Improving a nanobody against a response regulator receiver domain, one substitution at a time

The target is a response regulator receiver domain protein from Microvirga lotononidis, and its sequence is: MGSSLPCNVLIVEDEVMISMLIHDMLHEQGCGIVGPVTSLDQALLLATQSAIDVALLDINVGGSSIYPVADMLRSRNIPFVFYSGHDSNILPSRFQDTLMLRKPFSRQDLVAKLDEALGVER
The binder is a nanobody, numbered here sequentially along the chain, and its starting sequence is: QVQLVQSGGGLVQAGGSLRLSCAASVRNVRIFRRGWYRQAPGKQRELVADISGNGNANYADSGKGRFTISRDNAKNTVYLQMNRLKPEDTAVYYCHAFSLDKDLPNAWGQGTQVTVSS

The two are predicted to dock like this:
């Protein structure tokens, strides 16, 4: 019989304190954590090679835009949520309908948004 | 809890087709992925295909191009359409649900035999 595996979440966030809070929130949910990573290069490496069920992507990481990572995840059919303090209207058109988690958010907001991204049945 | 009830399966000639169905009853559990596994005698259970709640599908190489996983959210049912069946596809097929809840085991259907004669 196959065993239970955690839902693996990629975290891309360059602010250490926010990254730790997200990590702790997701760990309490029983998720597996991929990352967290703070640079575009490391995020792209993980997005290319790692087992990931859903990703939480800071729109700007280390001064670079996250969109190459989002494109890689899309090519792998991996859902993702953009994380930002900005309105979604600054996104490229190919990402205008992408789920957005805005600052400030609660633990409940994070979980609800990730559940939405995953298409959770309940 | 999650209950998974399978239907479909049976005996078919090589080159034929079958559609497996797996209806779910979900209560107080967060299911993020549904899938199909198979187990031939003396072999380990192996992934055939899985599908996210959003309909994003993944396929193992053994059935890629021949098998299609799909879902009907209104009926809480996941399907595996198997075309161009080969004797090597003979196995017990199990549907599966992956839970987000860390303290709950994944759920399995009861299994259905698929036998492909040459």
């Amino acid at each position: 019989m196959g065993s239970s595996l955690p839902c693996n979440v990629l975290i891309v966030e360059d602010e250490v304190m926010i990254s730790m809070l997200i990590h702790d929130m997701l760990h309490e949910q029983g998720c597996g954590i991929v990352g967290p990573v703070t640079s575009l290069d490391q995020a792209l490496l993980l997005a290319t090679q790692s087992a990931i069920d859903v990703a939480l992507l800071d729109i700007n990481v280390g001064g670079s835009s996250i969109y190459p990572v989002a494109d890689m995840l899309r090519s792998r059919n991996i859902p993702f949520v953009f994380y930002s303090g900005h309105d979604s209207n600054i996104l490229p058109s190919r990402f205008q309908d992408t789920l957005m988690l805005r600052k400030p958010f609660s633990r409940q907001d994070l979980v609800a948004k990730l559940d939405e991204a995953l298409g959770v049945e309940r | 809890q999650v209950q998974l009830v399978q239907s479909g399966g049976g005996l078919v000639q090589a080159g034929g087709s079958l559609r497996l169905s797996c209806a779910a009853s979900v209560r107080n559990v967060r299911i993020f992925r549904r899938g199909w596994y198979r187990q031939a005698p003396g072999k380990q259970r192996e992934l055939v295909a899985d599908i996210s709640g959003n309909g994003n599908a993944n396929y193992a190489d053994s059935g890629k191009g021949r098998f299609t996983i799909s879902r009907d959210n209104a009926k809480n049912t996941v399907y595996l359409q198997m075309n161009r069946l080969k004797p090597e596809d003979t196995a017990v097929y199990y549907c599966h649900a992956f839970s987000l809840d860390k303290d709950l085991p994944n759920a399995w259907g009861q299994g259905t035999q698929v036998t492909v004669s040459s």
Every structure described here is a model, and every reported effect on binding comes from a computed interface score rather than an experiment.

The first candidate carries A57T/N106A, and it is predicted to bind much more weakly than the starting design, which therefore stays in place. A57 sits in CDR2 and has no lasting contact with the target in the starting model. N106, in CDR3, rests against the target's S4. Alanine is shorter and cannot hydrogen bond through its side chain, which may cost something at N106. The variant has no reliable modelled pose, though, and the two substitutions cannot be separated.

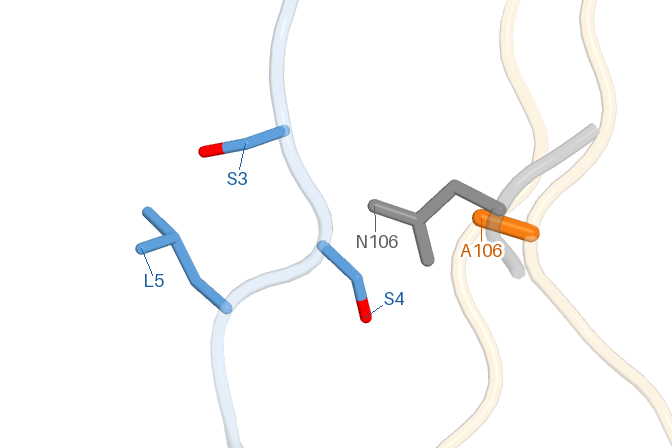
Close-up of N106A laid onto the earlier design's pose, with the old side chain in gray, the new one in orange and the target's S3, S4 and L5 in blue. These views use one predicted model apiece and draw its polar contacts as dashes; the discussion ignores those that don't recur across predictions.

Next comes F98R, in CDR3, and this candidate is predicted to bind better than the starting design, so it becomes the best design so far. F98 makes no steady contact with the target. R98 forms a salt bridge with the target's D53, and its side chain hydrogen bonds to the backbone of P6. Elsewhere the binder's R33 gives up its own salt bridge with D53, and R30 loses a hydrogen bond to Q29, while N58 gains one to N77. A likely reason for the gain is that a positive side chain suits the acidic D53 better than an aromatic ring does.

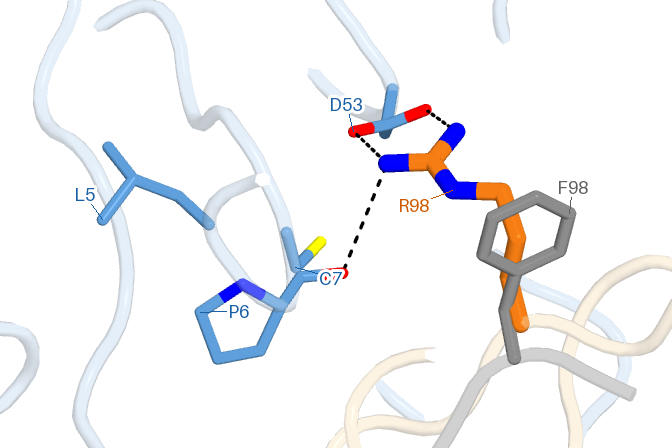
Close-up of F98R, with the target's L5, P6, C7 and D53.

The R30F/R98L candidate is expected to be a far weaker binder than the best design so far, and it is set aside. In CDR1, R30 forms a salt bridge with the target's D115 and lies against V120, although it also sits near the like-charged R122. In CDR3, R98 holds D53 and the backbone of P6. Both replacements are uncharged, so neither can keep its salt bridge, which probably contributes to the drop. No dependable pose is available for the variant, and the pair does not show which loss matters more.

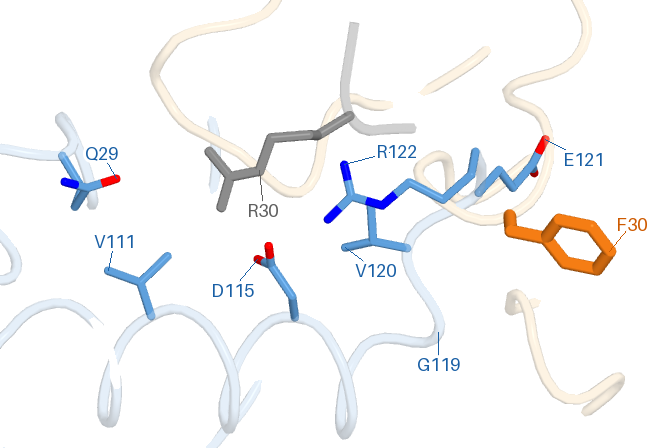
Close-up of R30F laid onto the earlier design's pose, with the target's Q29, V111, D115, G119, V120, E121 and R122.

With L100R, also in CDR3, predicted affinity is higher than for the best design so far, and the substitution is carried forward. L100 lies against the target's C7 and L118. R100 keeps both of those contacts and adds a salt bridge with D115, while the binder's F32 also settles against V120. The added charge pairing with D115 is a plausible source of the improvement, since nothing is lost in exchange.

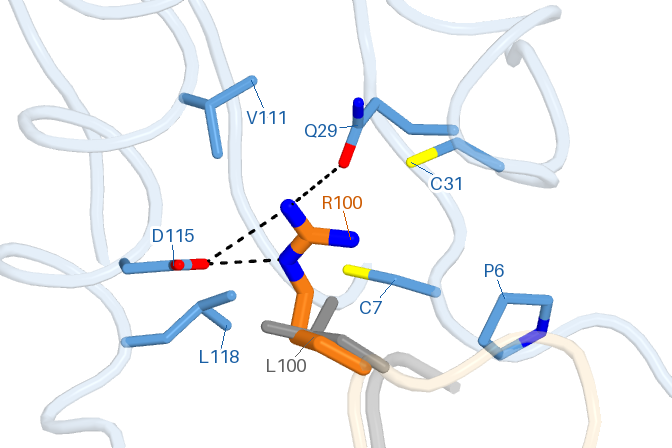
Close-up of L100R, with the target's P6, C7, Q29, C31, V111, D115 and L118.

R34N, in CDR1, gives a candidate that is much inferior by the score, so the best design so far does not change. R34 forms a salt bridge with the target's E121, whereas N34 makes no steady contact at all. The modelled pose shifts as well: the neighbouring I31 loses both its backbone hydrogen bond with E121 and its packing there, and F32 comes away from V120. Asparagine is shorter and carries no charge, so it probably cannot replace arginine opposite an acidic residue.

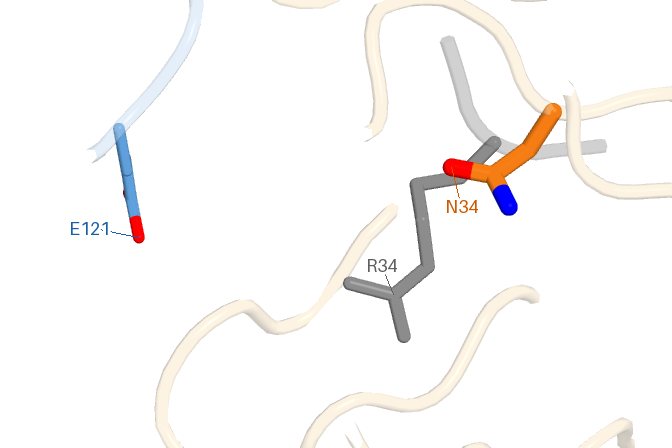
Close-up of R34N, with the target's E121.

The candidate with S99A/K102A, both in CDR3, is predicted to bind about as well as the best design so far, and it is not carried forward. S99 has no steady contact, and A99 only grazes the target's L5. K102 lies against G30 and hydrogen bonds to the backbone of E28; A102 keeps the first contact and loses the second. In CDR2, the binder's G53, N54 and N56 rearrange around G119 and N77, gaining some contacts while N54 gives up its hydrogen bond to the backbone of A117. These gains may offset the lost hydrogen bond, which would fit the unchanged prediction.

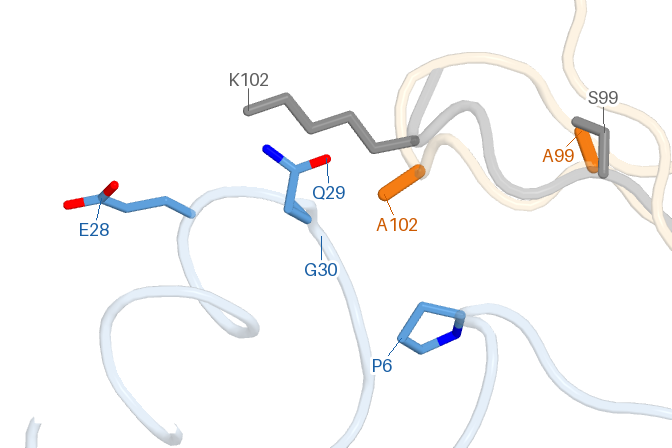
Close-up of S99A and K102A, with the target's P6, E28, Q29 and G30.

D101G changes another CDR3 residue, and the resulting candidate is predicted to bind far worse than the best design so far, which is kept. D101 has no steady contact with the target, so the interface does not explain the result, and the variant lacks a trustworthy pose. One possibility is that glycine, the most flexible residue, leaves the loop less well ordered.

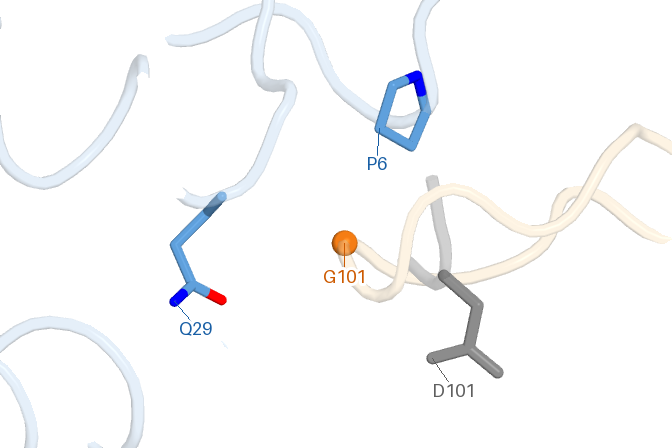
Close-up of D101G laid onto the earlier design's pose, with the target's P6 and Q29.

For G53Q, in CDR2, predicted affinity is much lower, and the best design so far stands. G53 has only light contact with the target's L118 and G119. Q53 rests more firmly against G119, and the binder's R98 also moves against L5. Against those gains, I31 loses its backbone hydrogen bond and packing at E121, and F32 loses V120. A larger side chain at this close approach may disturb the neighbouring CDR1 contacts.

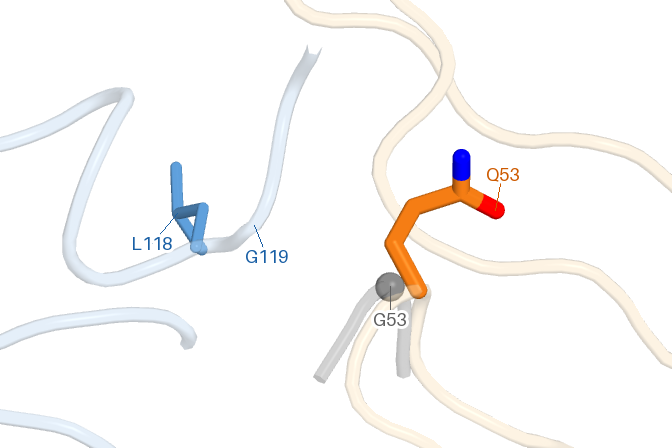
Close-up of G53Q, with the target's L118 and G119.

I31K, in CDR1, is expected to make a far weaker binder than the best design so far, and it goes no further. I31 packs against the target's E121 and shares a backbone-to-backbone hydrogen bond with it. Lysine could in principle pair with that acidic residue, yet the prediction falls sharply. Replacing a greasy side chain with a charged one may be a poor trade here, but the variant has no firm pose to show what happens.

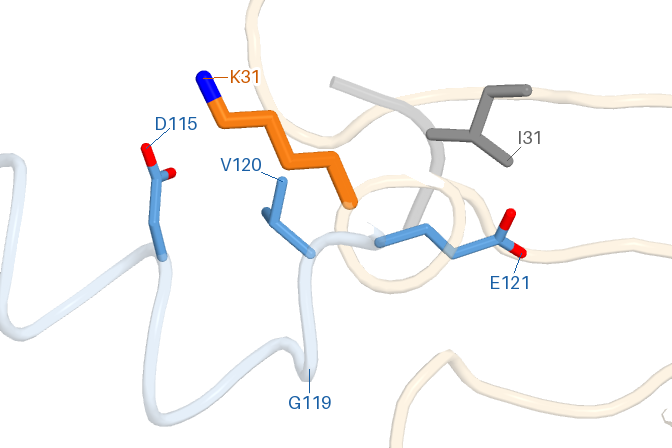
Close-up of I31K laid onto the earlier design's pose, with the target's D115, G119, V120 and E121.

The R98Q candidate returns to CDR3 and is predicted to bind much more weakly than the best design so far, so R98 stays. R98 holds the target's D53 through a salt bridge. Q98 instead hydrogen bonds to the backbone of L5. The binder's R45 and N56 pick up packing on M1 and N77, but F32 loses V120 and N58 loses its hydrogen bond to N77. Glutamine is polar but neutral, so the missing charge opposite D53 is the likeliest cause.

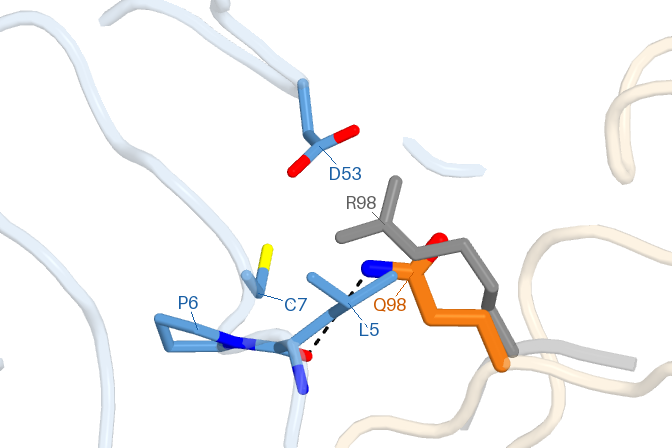
Close-up of R98Q, with the target's L5, P6, C7 and D53.

S52K, in CDR2, is far inferior by the score, and the best design so far remains as it was. S52 just reaches the target's L118, while K52 skims N77 instead. The binder's R33 gains a salt bridge with D53, and F32 loses its contact with V120. These changes do not fully account for so large a drop, though the much bulkier, charged lysine may fit poorly where serine sits.

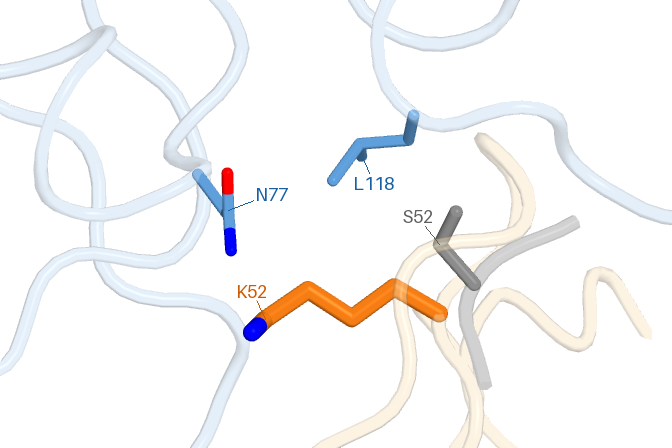
Close-up of S52K, with the target's N77 and L118.

The candidate carrying N54L/R100H is predicted to bind far worse than the best design so far, and neither substitution is kept. In CDR2, the side chain of N54 hydrogen bonds to the backbone of the target's A117, which leucine cannot do. In CDR3, R100 lies against C7 and L118 and pairs with D115; histidine is shorter and usually less positively charged. Either change could hurt, but the pair does not tell them apart, and its pose is not settled.

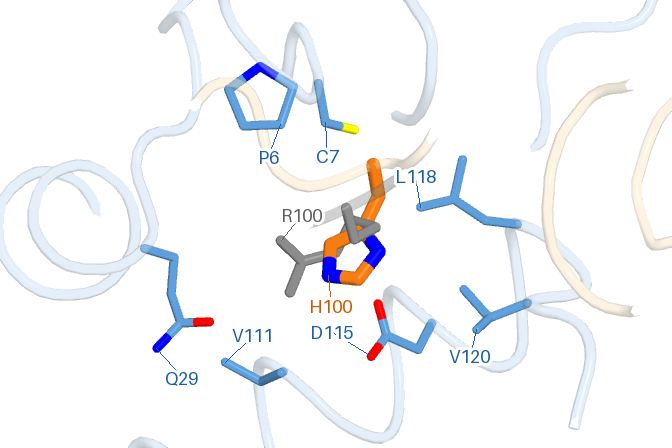
Close-up of R100H laid onto the earlier design's pose, with the target's P6, C7, Q29, V111, D115, L118 and V120.

F32V, in CDR1, yields a much weaker predicted binder, leaving the best design so far in place. F32 fills a patch formed by the target's C7, D53, L118 and V120. Valine is also hydrophobic but much smaller and has no aromatic ring, so it probably covers less of that patch. The variant's own contacts cannot be read, because its modelled position is uncertain.

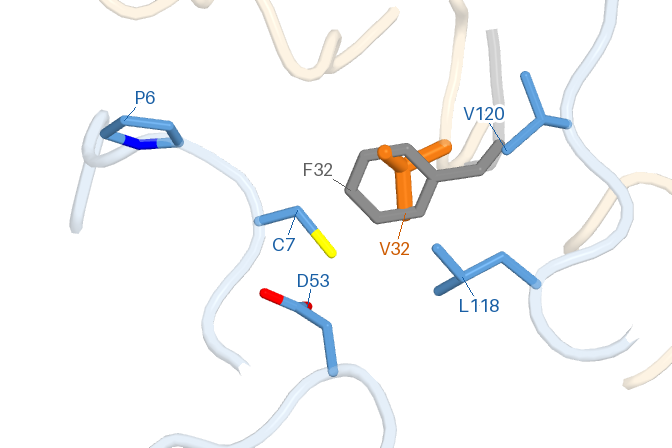
Close-up of F32V, with the target's P6, C7, D53, L118 and V120.

S99V/R100I, side by side in CDR3, gives a candidate with higher predicted affinity than the best design so far, and both substitutions are carried forward. Neither S99 nor V99 has a steady contact with the target. R100 touches C7 and L118 and pairs with D115; I100 drops that salt bridge and packs on C7 and Q29. The binder's K102 also loses G30. In CDR2, G53 forms a backbone-to-backbone hydrogen bond with G119, N54 packs on G119, and N56 hydrogen bonds to N77, while N54 gives up the backbone of A117. The better CDR2 contacts may repay the lost charge pairing, but the two substitutions share the credit.

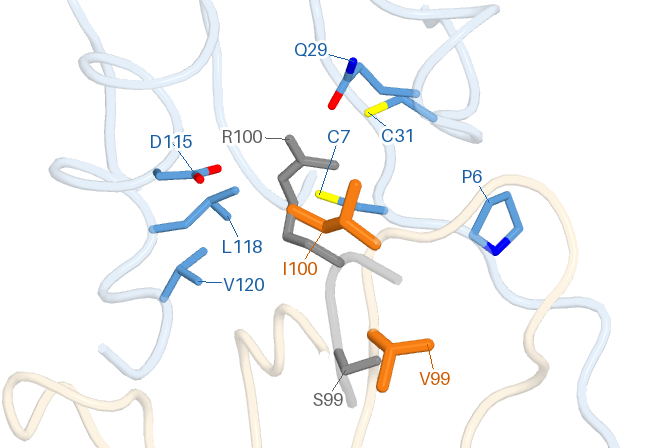
Close-up of S99V and R100I, with the target's P6, C7, Q29, C31, D115, L118 and V120.

N54L, now tried alone in CDR2, is predicted to bind more weakly than the best design so far and is dropped. L54 still packs on the target's G119, as N54 does. Around it, however, G53 loses its backbone hydrogen bond with G119, and N56 and the backbone of A57 both lose hydrogen bonds to N77. A greasy side chain may simply suit this polar stretch less well than asparagine.

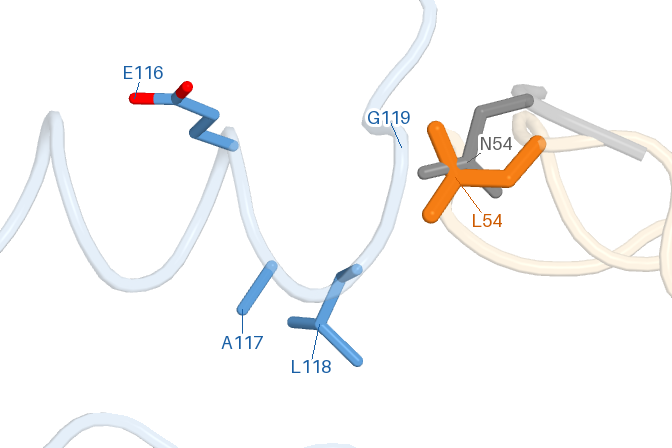
Close-up of N54L, with the target's E116, A117, L118 and G119.

I31S/N54Q joins a CDR1 change to a CDR2 change, and predicted affinity is far lower than for the best design so far, which is retained. I31 packs on the target's E121 and shares a backbone hydrogen bond with it, while N54 packs on G119. Serine is smaller and more polar than isoleucine, so lost packing is one plausible factor. The contribution of Q54 remains unknown, and the variant's pose is unreliable.

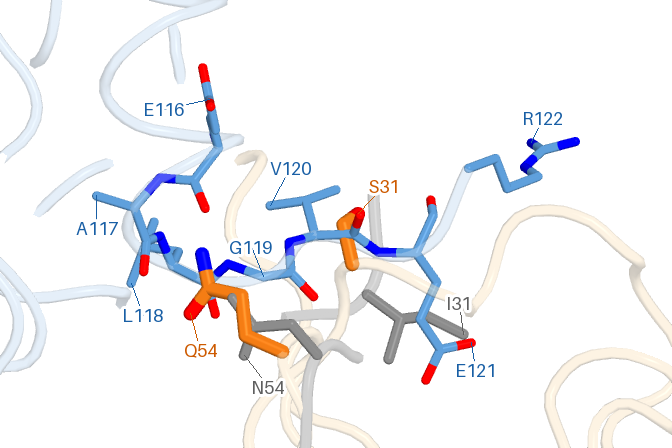
Close-up of I31S and N54Q laid onto the earlier design's pose, with the target's E116, A117, L118, G119, V120, E121 and R122.

The I31T candidate is expected to be a weaker binder than the best design so far, so I31 is kept. T31 retains the backbone hydrogen bond with the target's E121 but loses the packing there, and the binder's R34 loses packing on the same residue. R30 comes close to the like-charged R122, although N54 gains a hydrogen bond to the backbone of E116. The smaller, more polar threonine probably gives up useful hydrophobic contact.

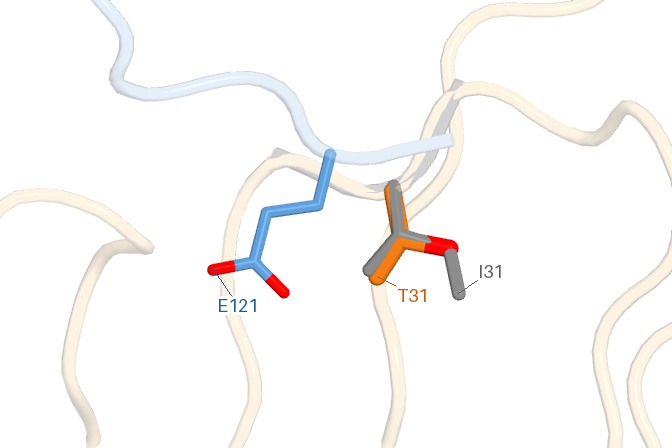
Close-up of I31T, with the target's E121.

S52H, in CDR2, is predicted to bind worse than the best design so far, and serine stays. S52 touches the target's L118 and G119 only lightly, and H52 does much the same with N77, P79 and L118. Nearby, G53 shifts its backbone hydrogen bond from G119 to L118, N54 comes off G119, and N56 loses its hydrogen bond to N77. R33 does gain a salt bridge with D53. The bulkier ring may be what unsettles these neighbours.

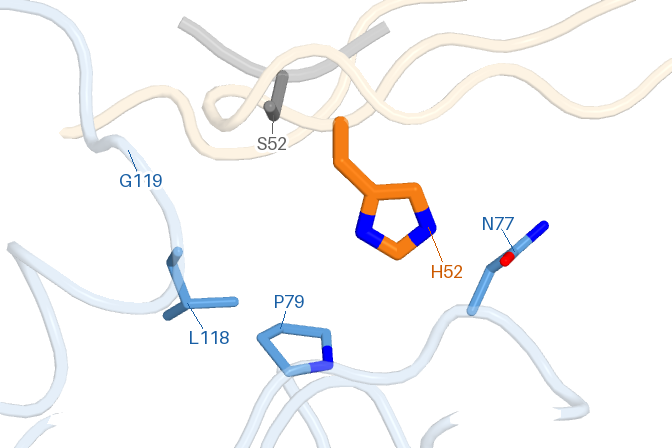
Close-up of S52H, with the target's N77, P79, L118 and G119.

The best design overall is therefore the one carrying F98R, S99V and L100I relative to the start, and it is predicted to bind far better than the starting design. Its sequence is: QVQLVQSGGGLVQAGGSLRLSCAASVRNVRIFRRGWYRQAPGKQRELVADISGNGNANYADSGKGRFTISRDNAKNTVYLQMNRLKPEDTAVYYCHARVIDKDLPNAWGQGTQVTVSS

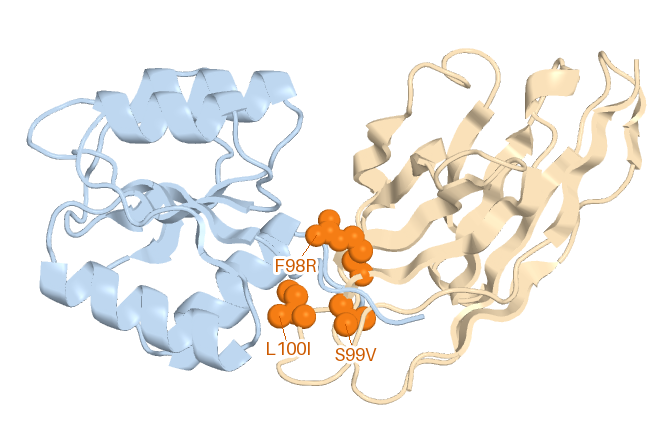
The whole final complex, with the target in pale blue, the binder in pale orange and the side chains that differ from the start shown as orange spheres.

Taken together, the predictions favor a binder that meets this target's acidic residues with arginine. R98 is the clearest case: gaining it helps, and replacing it with neutral glutamine hurts badly, which points to the pairing with D53. R34 opposite E121 also appears important, though only one replacement is tried. R30 opposite D115 looks worth keeping, but its only test is combined with the loss of R98.

Between these charges, the predictions favor hydrophobic side chains that fill their space. Position 32 calls for a large aromatic, since valine does much worse against C7, D53 and L118. Position 31 favors isoleucine against E121: threonine and lysine both score lower, as does serine in a paired change. Position 100 is more forgiving. Arginine improves on leucine there, and isoleucine does well alongside V99, so charge is not essential at that site.

In CDR2, the predictions favor staying small at positions 52 and 53, where every larger side chain tried does worse, and keeping asparagine at 54 near G119. D101 is best left alone even though it does not touch the target, while S99 and K102 can become alanine together with little predicted change. N106 and A57 deserve caution, because their only test changes both at once. What to avoid, then, is removing the positive charge facing D53 or E121, shrinking F32, making position 31 more polar, and adding bulk where CDR2 runs close to the target.